The target was a STAS/SEC14 domain-containing protein from Cytophagales, possibly represented by a single domain.

Target sequence: MERIYESKFQSYTLDQDKSYLQAHWSDESEMMVDQDFKDEMEAELKYVEAYKVTKYLIDTLKFGFVINPALQAWTDKHINKKLDELGLQKLAYIVSQDFISQLSIKQTMNESEKQNYETRFFTSLEEAEAWLFA

Starting minibinder sequence: MKGHVSVPELFIILHNLLKHFLKKVEKSGNEEVREEALKELREYFKEFLKYVDPEDREEVEEILEEILEQVEEELDEIEEERRRRQ

The predicted pose of the binder on its target:
Amino acid sequence: MERIYESKFQSYTLDQDKSYLQAHWSDESEMMVDQDFKDEMEAELKYVEAYKVTKYLIDTLKFGFVINPALQAWTDKHINKKLDELGLQKLAYIVSQDFISQLSIKQTMNESEKQNYETRFFTSLEEAEAWLFA
Amino acid sequence: MKGHVSVPELFIILHNLLKHFLKKVEKSGNEEVREEALKELREYFKEFLKYVDPEDREEVEEILEEILEQVEEELDEIEEERRRRQ
């Protein structure tokens, strides 16, 4: 794996032979302003497209930025819609056990994905990678 | 954008939002801060609904109300535990 991007808020590492990208948010992410987040999302789109990423892992354990609703709407319209049009197949989120516990009711409301790729949550890198490459 | 809600991102957003408000209330221990935090959370959800596809708003609103109920229960448990330690 090779680090291909680093900002104060996150980093990307790539395994090009496996078309596999890892994003790792830093604890500096809680200090972002909206434009910082937009810049990081544009970087995401750029690298997923440039490297034809099919397997994507996002480590959110240190992610602390509170996204306001307008910013999320922007992200859905300008980033996520475009990501869905690329060749991505699987997206794994690394999350805390607290996240899993707090969303137990929400997991029962997990609708059929309206995206062209499958998304799942894991509390360990090992489990996430086992699913990504299954 | 018809009915397109990024469910995984919604969960990430809600988790960070809940952590923020629960931490604010727990740190203060003040009933006024609790009520203010709940008010801020309801206002955030109200603003969020403006950006949801009109077709999906009723369903999303139901999800958000269930989350609010869970938050109120968690805050009640925090207050109950605090009283036991007195």

All structures and binding effects described here were computed rather than measured.

In the first round, I12M/E47R lowered predicted affinity. On the binder's first helix, I12 had rested against target Y93, F99 and F121, while E47, on the second, had grazed target P69. A branched hydrocarbon plausibly suited that aromatic patch, but the variant could not be placed reliably, leaving the cause uncertain.

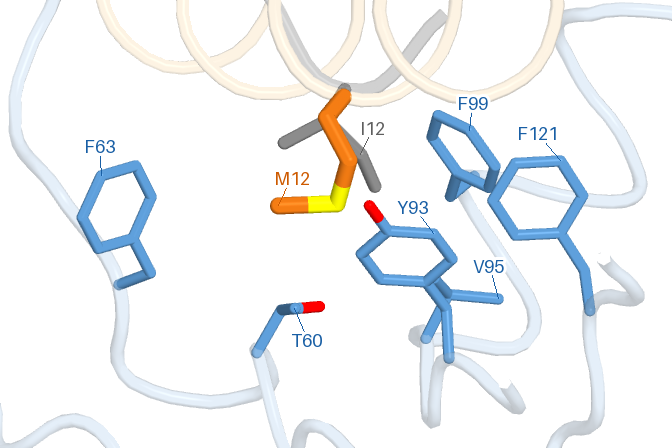
I12M near target Y93, F99 and F121, with the old side chain gray, the new orange and target residues blue. Each close-up shows one of several predicted models, with close polar atoms joined by dashes; the description keeps to bonds found in a majority of the models.

N16T/E74K ranked higher and became the running best. N16 had touched target F63 and hydrogen-bonded to the F65 backbone; the shorter, branched threonine lay along the target's G64–V66 loop. On the third helix, K74 reached target F99, where the glutamate had only brushed Q102. Either contact could have helped.

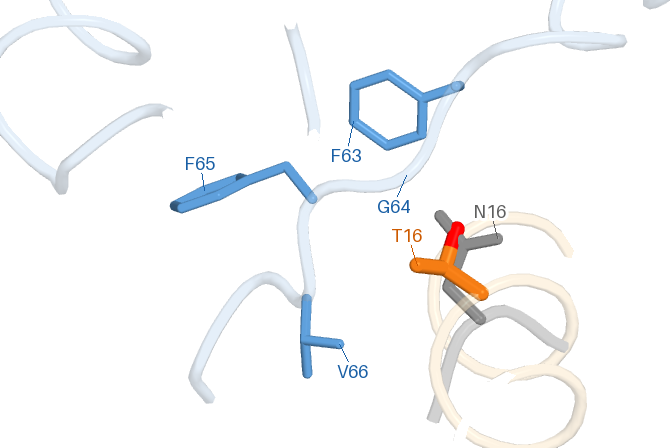
N16T beside target F63, G64, F65 and V66.

I12F/H15R/L18Y/V71F was a poorer predicted binder. In a shifted pose, F12 exchanged target Y93 and F121 for I67, R15 lost the histidine's hydrogen bond to target S96, and Y18 left target I100. F71 found no lasting partner. All four side chains had grown, suggesting crowding.

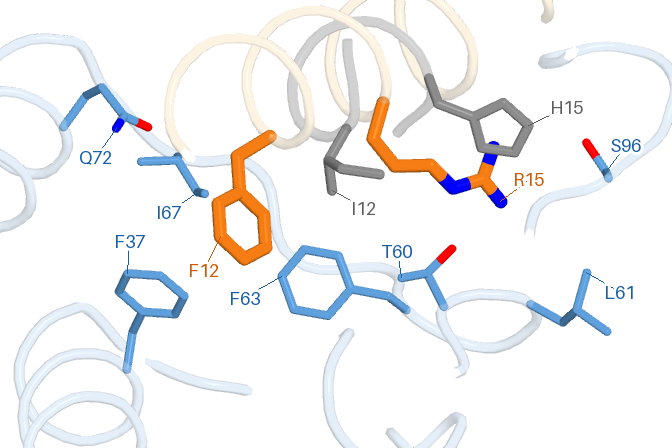
I12F and H15R with target T60, F63, I67 and S96.

Predicted affinity also fell with E9D/T16S/L22P/Y51F. D9 kept hydrogen bonds to target Q72 and N80 but remained near the like-charged D76, and F51 retained the tyrosine's contacts. S16 traded threonine's packing for a backbone hydrogen bond. P22 lost the leucine's hold on target F99 and I100, and may have distorted the first helix.

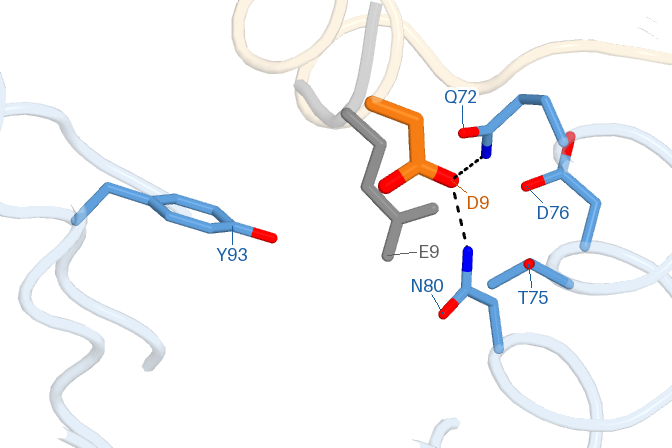
E9D among target Q72, D76 and N80.

With G3P/E9G/L17A/Y51W, predicted affinity rose sharply, giving a new running best. G9 gave up the glutamate's hydrogen bonds but removed a negative charge beside target D76. The binder shifted, its S6 bonding to D76 and its V5 meeting target A73, which P3 also brushed. W51 offered a broader ring to the same target P69, A70 and A73, while A17 drew back from target V66. Relief of repulsion was a plausible contributor, though no substitution was isolated.

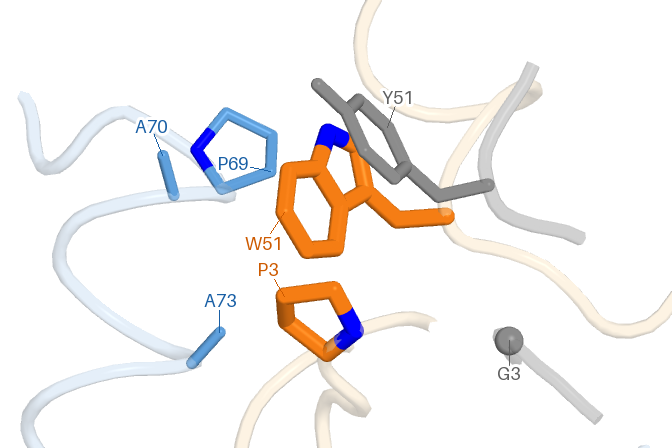
Y51W and G3P near target P69, A70 and A73, with the old binder laid onto the new pose.

H20R/Y44W ranked much lower. R20 kept the histidine's contacts with target G64 and V66 and added a salt bridge to E30. W44, however, lost the tyrosine's packing against target V66 and P69 and its hydrogen bond to the I67 backbone, and the pose moved. Tryptophan probably could not reproduce the reach of the tyrosine hydroxyl.

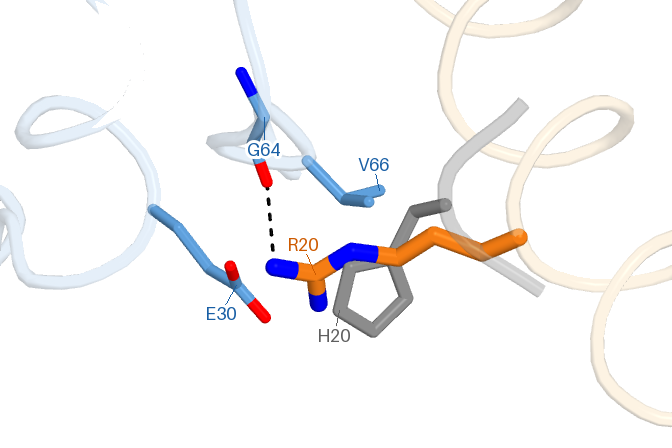
H20R with target E30, G64 and V66.

Predicted affinity was lower for S6R/F48L. Just ahead of the first helix, R6 kept its backbone hydrogen bond to target D76 but lost the one made by the serine hydroxyl, forming no salt bridge in its place. L48 met target P69 more fully, yet binder V7, F11 and V60 lost contacts with target E111, L103 and M109, respectively.

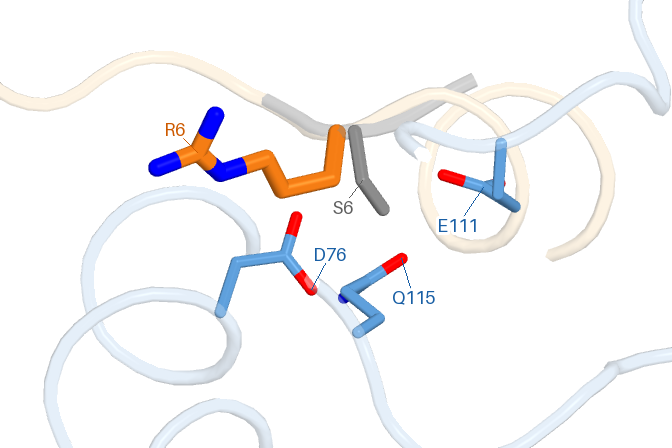
S6R near target D76, E111 and Q115.

L22I/Q70M proved a much poorer predicted binder. L22 had leaned against target F99, and Q70, on the third helix, had hydrogen-bonded to target S101; neither replacement held a contact. Isoleucine's earlier branching may have kept it from the ring, and methionine lacked the amide that made the bond.

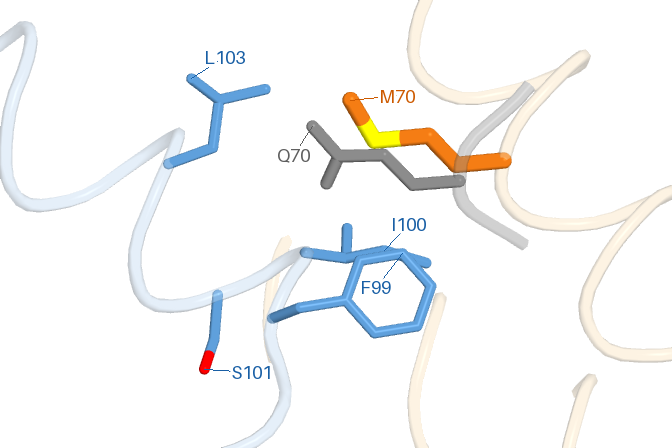
Q70M beside target F99, S101 and L103.

Predicted affinity fell steeply with E47D/V71I. The shorter D47 only skimmed target P69, where glutamate had lain against it, and I71 lost the valine's contact with target F99. Binder H15 also lost its hydrogen bond to the target S96 backbone. These contacts did not fully explain so large an effect from conservative substitutions.

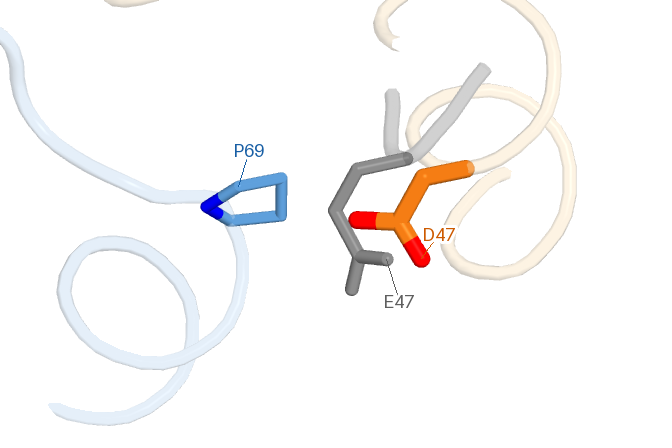
E47D next to target P69.

L14I/D53S/E59D/Q70S also ranked far lower. I14 and S53 lost only marginal contacts, with target I105 and with N110 and S112, respectively. D59 no longer reached target T108, and S70 lost the glutamine's bond to target S101, suggesting that these third-helix positions needed length as well as polarity.

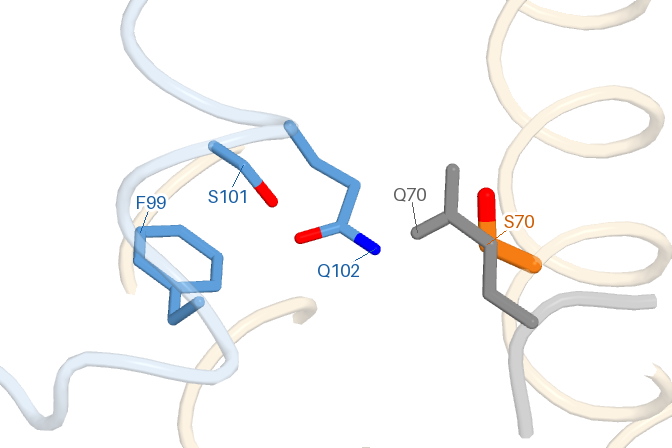
Q70S near target F99, S101 and Q102.

For L10Y/A17L, predicted affinity was much lower. On the first helix, L10 had nestled against target M109, a good match of flexible nonpolar groups, whereas the rigid tyrosine made no persistent contact. L17 touched target V66 as faintly as alanine had, and binder Y44 lost its contact with that valine.

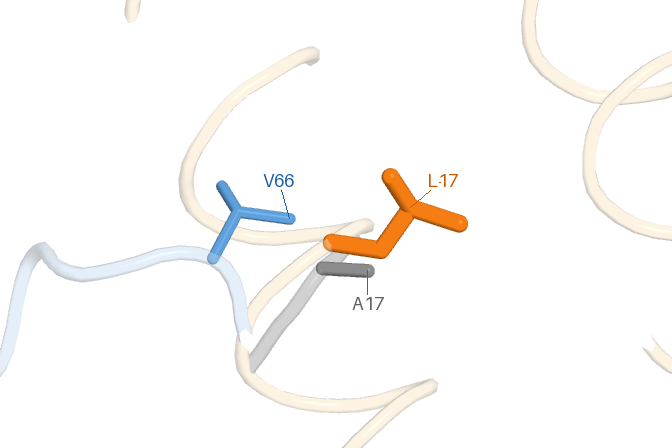
A17L beside target V66.

V7L/G9P/E59L/I63Y lowered predicted affinity substantially. V7 had fitted against target K106, M109 and E111, with a backbone hydrogen bond to E111; leucine merely grazed N110. P9 remained marginal, L59 moved from target T108 to N110, and Y63 lost the isoleucine's contacts with target I105 and T108. The pose shifted, possibly because this stretch had little room for larger side chains.

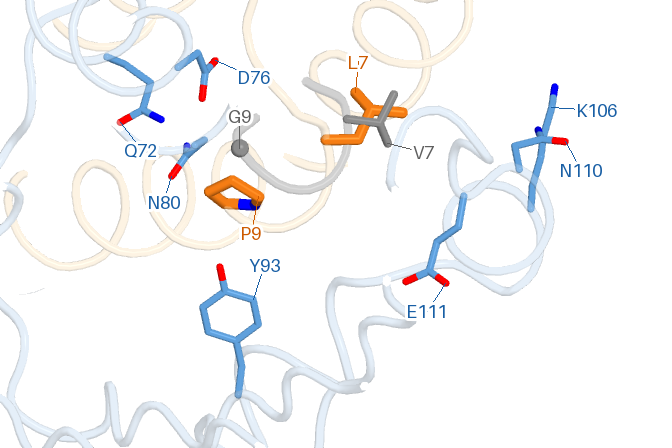
V7L and G9P with target Q72, D76, K106, N110 and E111.

K19Q/E66A was a better predicted binder and became the running best. K19, on the first helix, had hydrogen-bonded to the backbone of target T60. Glutamine, whose amide can both donate and accept, kept that bond and added another to the target F63 backbone. Position 66 had no stable target contact before or after, making Q19 the likelier, though unproven, contributor.

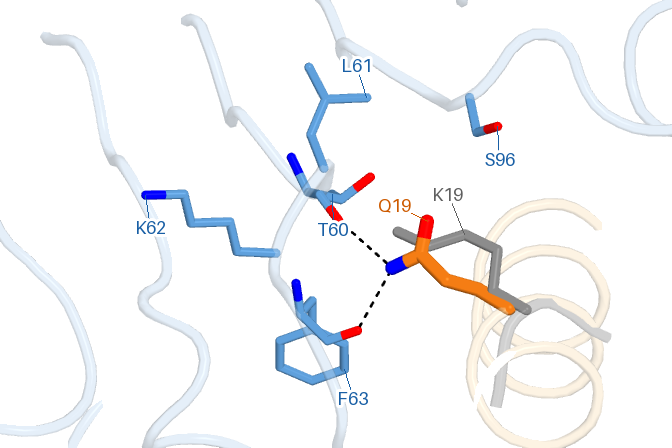
K19Q along target T60, L61, K62 and F63.

S6R/T16V/Y44H/E59F ranked much lower. R6 formed a salt bridge with target D84 but again lost the side-chain hydrogen bond to D76. V16 kept target F63 and added I67, and F59 reached target M109. The shorter H44 only brushed target V66 and I67, surrendering the tyrosine's backbone bond. The new contacts apparently could not offset the losses.

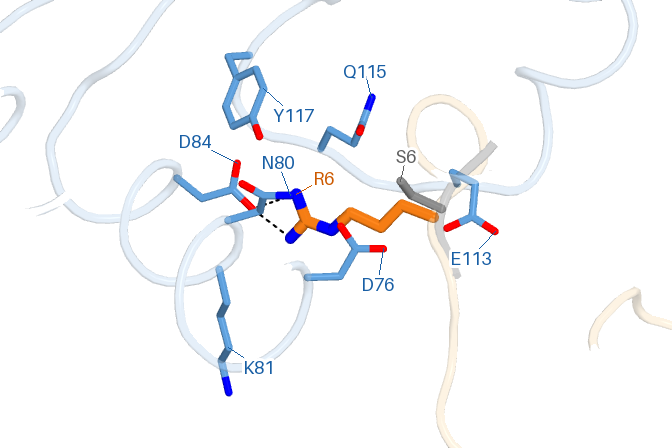
S6R among target D76, N80, K81 and D84.

Predicted affinity dropped markedly with I13Y/T16G. I13 had sat among target I67, P69 and Q72; tyrosine reached F37 but left P69. G16, lacking a side chain, scarcely met target F63 and may have loosened the helix. The pose shifted, and binder V7 and L10 both came away from target M109.

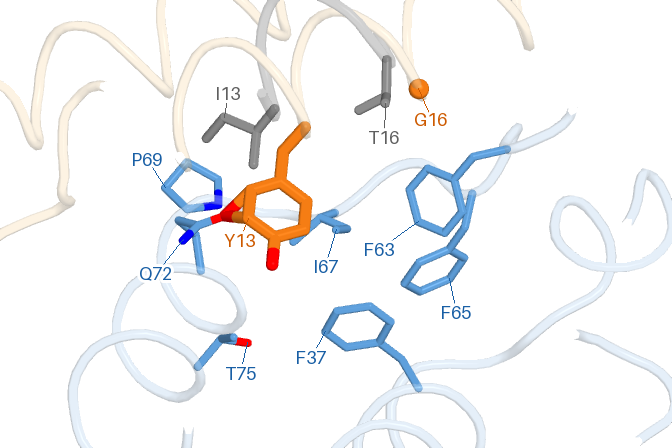
I13Y and T16G with target F37, F63, I67, P69 and Q72.

I12V/L22I/Y44I/Q70M was likewise a far poorer predicted binder. V12 retained target Y93 and F121 and added Q72, but I22 again lost target F99. I44 could not make the tyrosine's bond to the target I67 backbone, and M70 replaced a hydrogen bond to target Q102 with simple contact. The similar result for L22I/Q70M alone suggested that this pair accounted for much of the damage.

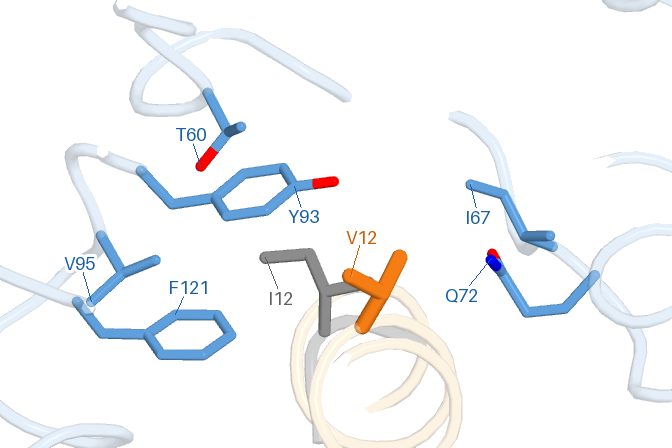
I12V near target Q72, Y93 and F121.

The best design overall carried G3P/E9G/N16T/L17A/K19Q/Y51W/E66A/E74K. It ranked far above the start, with a confidently predicted interface.

Final sequence: MKPHVSVPGLFIILHTALQHFLKKVEKSGNEEVREEALKELREYFKEFLKWVDPEDREEVEEILEAILEQVEEKLDEIEEERRRRQ

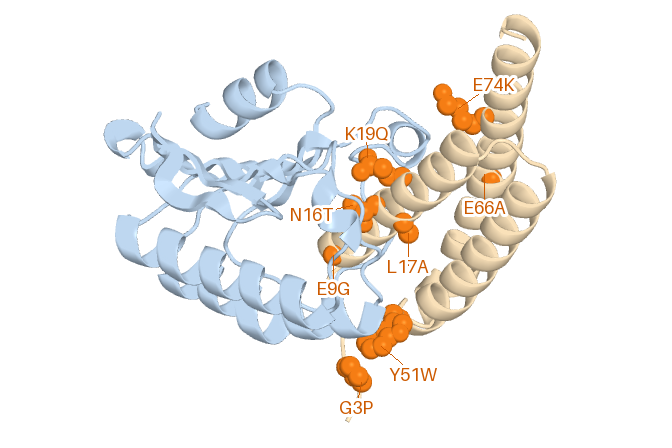
The final complex, with the target pale blue, the binder pale orange and side chains differing from the start as orange spheres.

Although substitutions were always tested in groups, the predictions favored a first helix with closely fitted nonpolar side chains: V7 and L10 against target M109, F11 and I12 against the patch around target F121, I13 beside target I67 and P69, and L18 and L22 on target F99. On the second helix, they favored W51 over target P69, A70 and A73, and Y44 for both packing and a bond to the target I67 backbone. The preferred polar groups were S6 at target D76, T16, Q19 and H20 along the target's T60–V66 loop, and a long amide at binder position 70 near target S101 and Q102. The predictions argued against an acid at binder position 9, extra bulk at 7, 10, 13 or 63, shorter side chains at 47 or 59, and giving up fitted contacts in designs that gained only a peripheral salt bridge.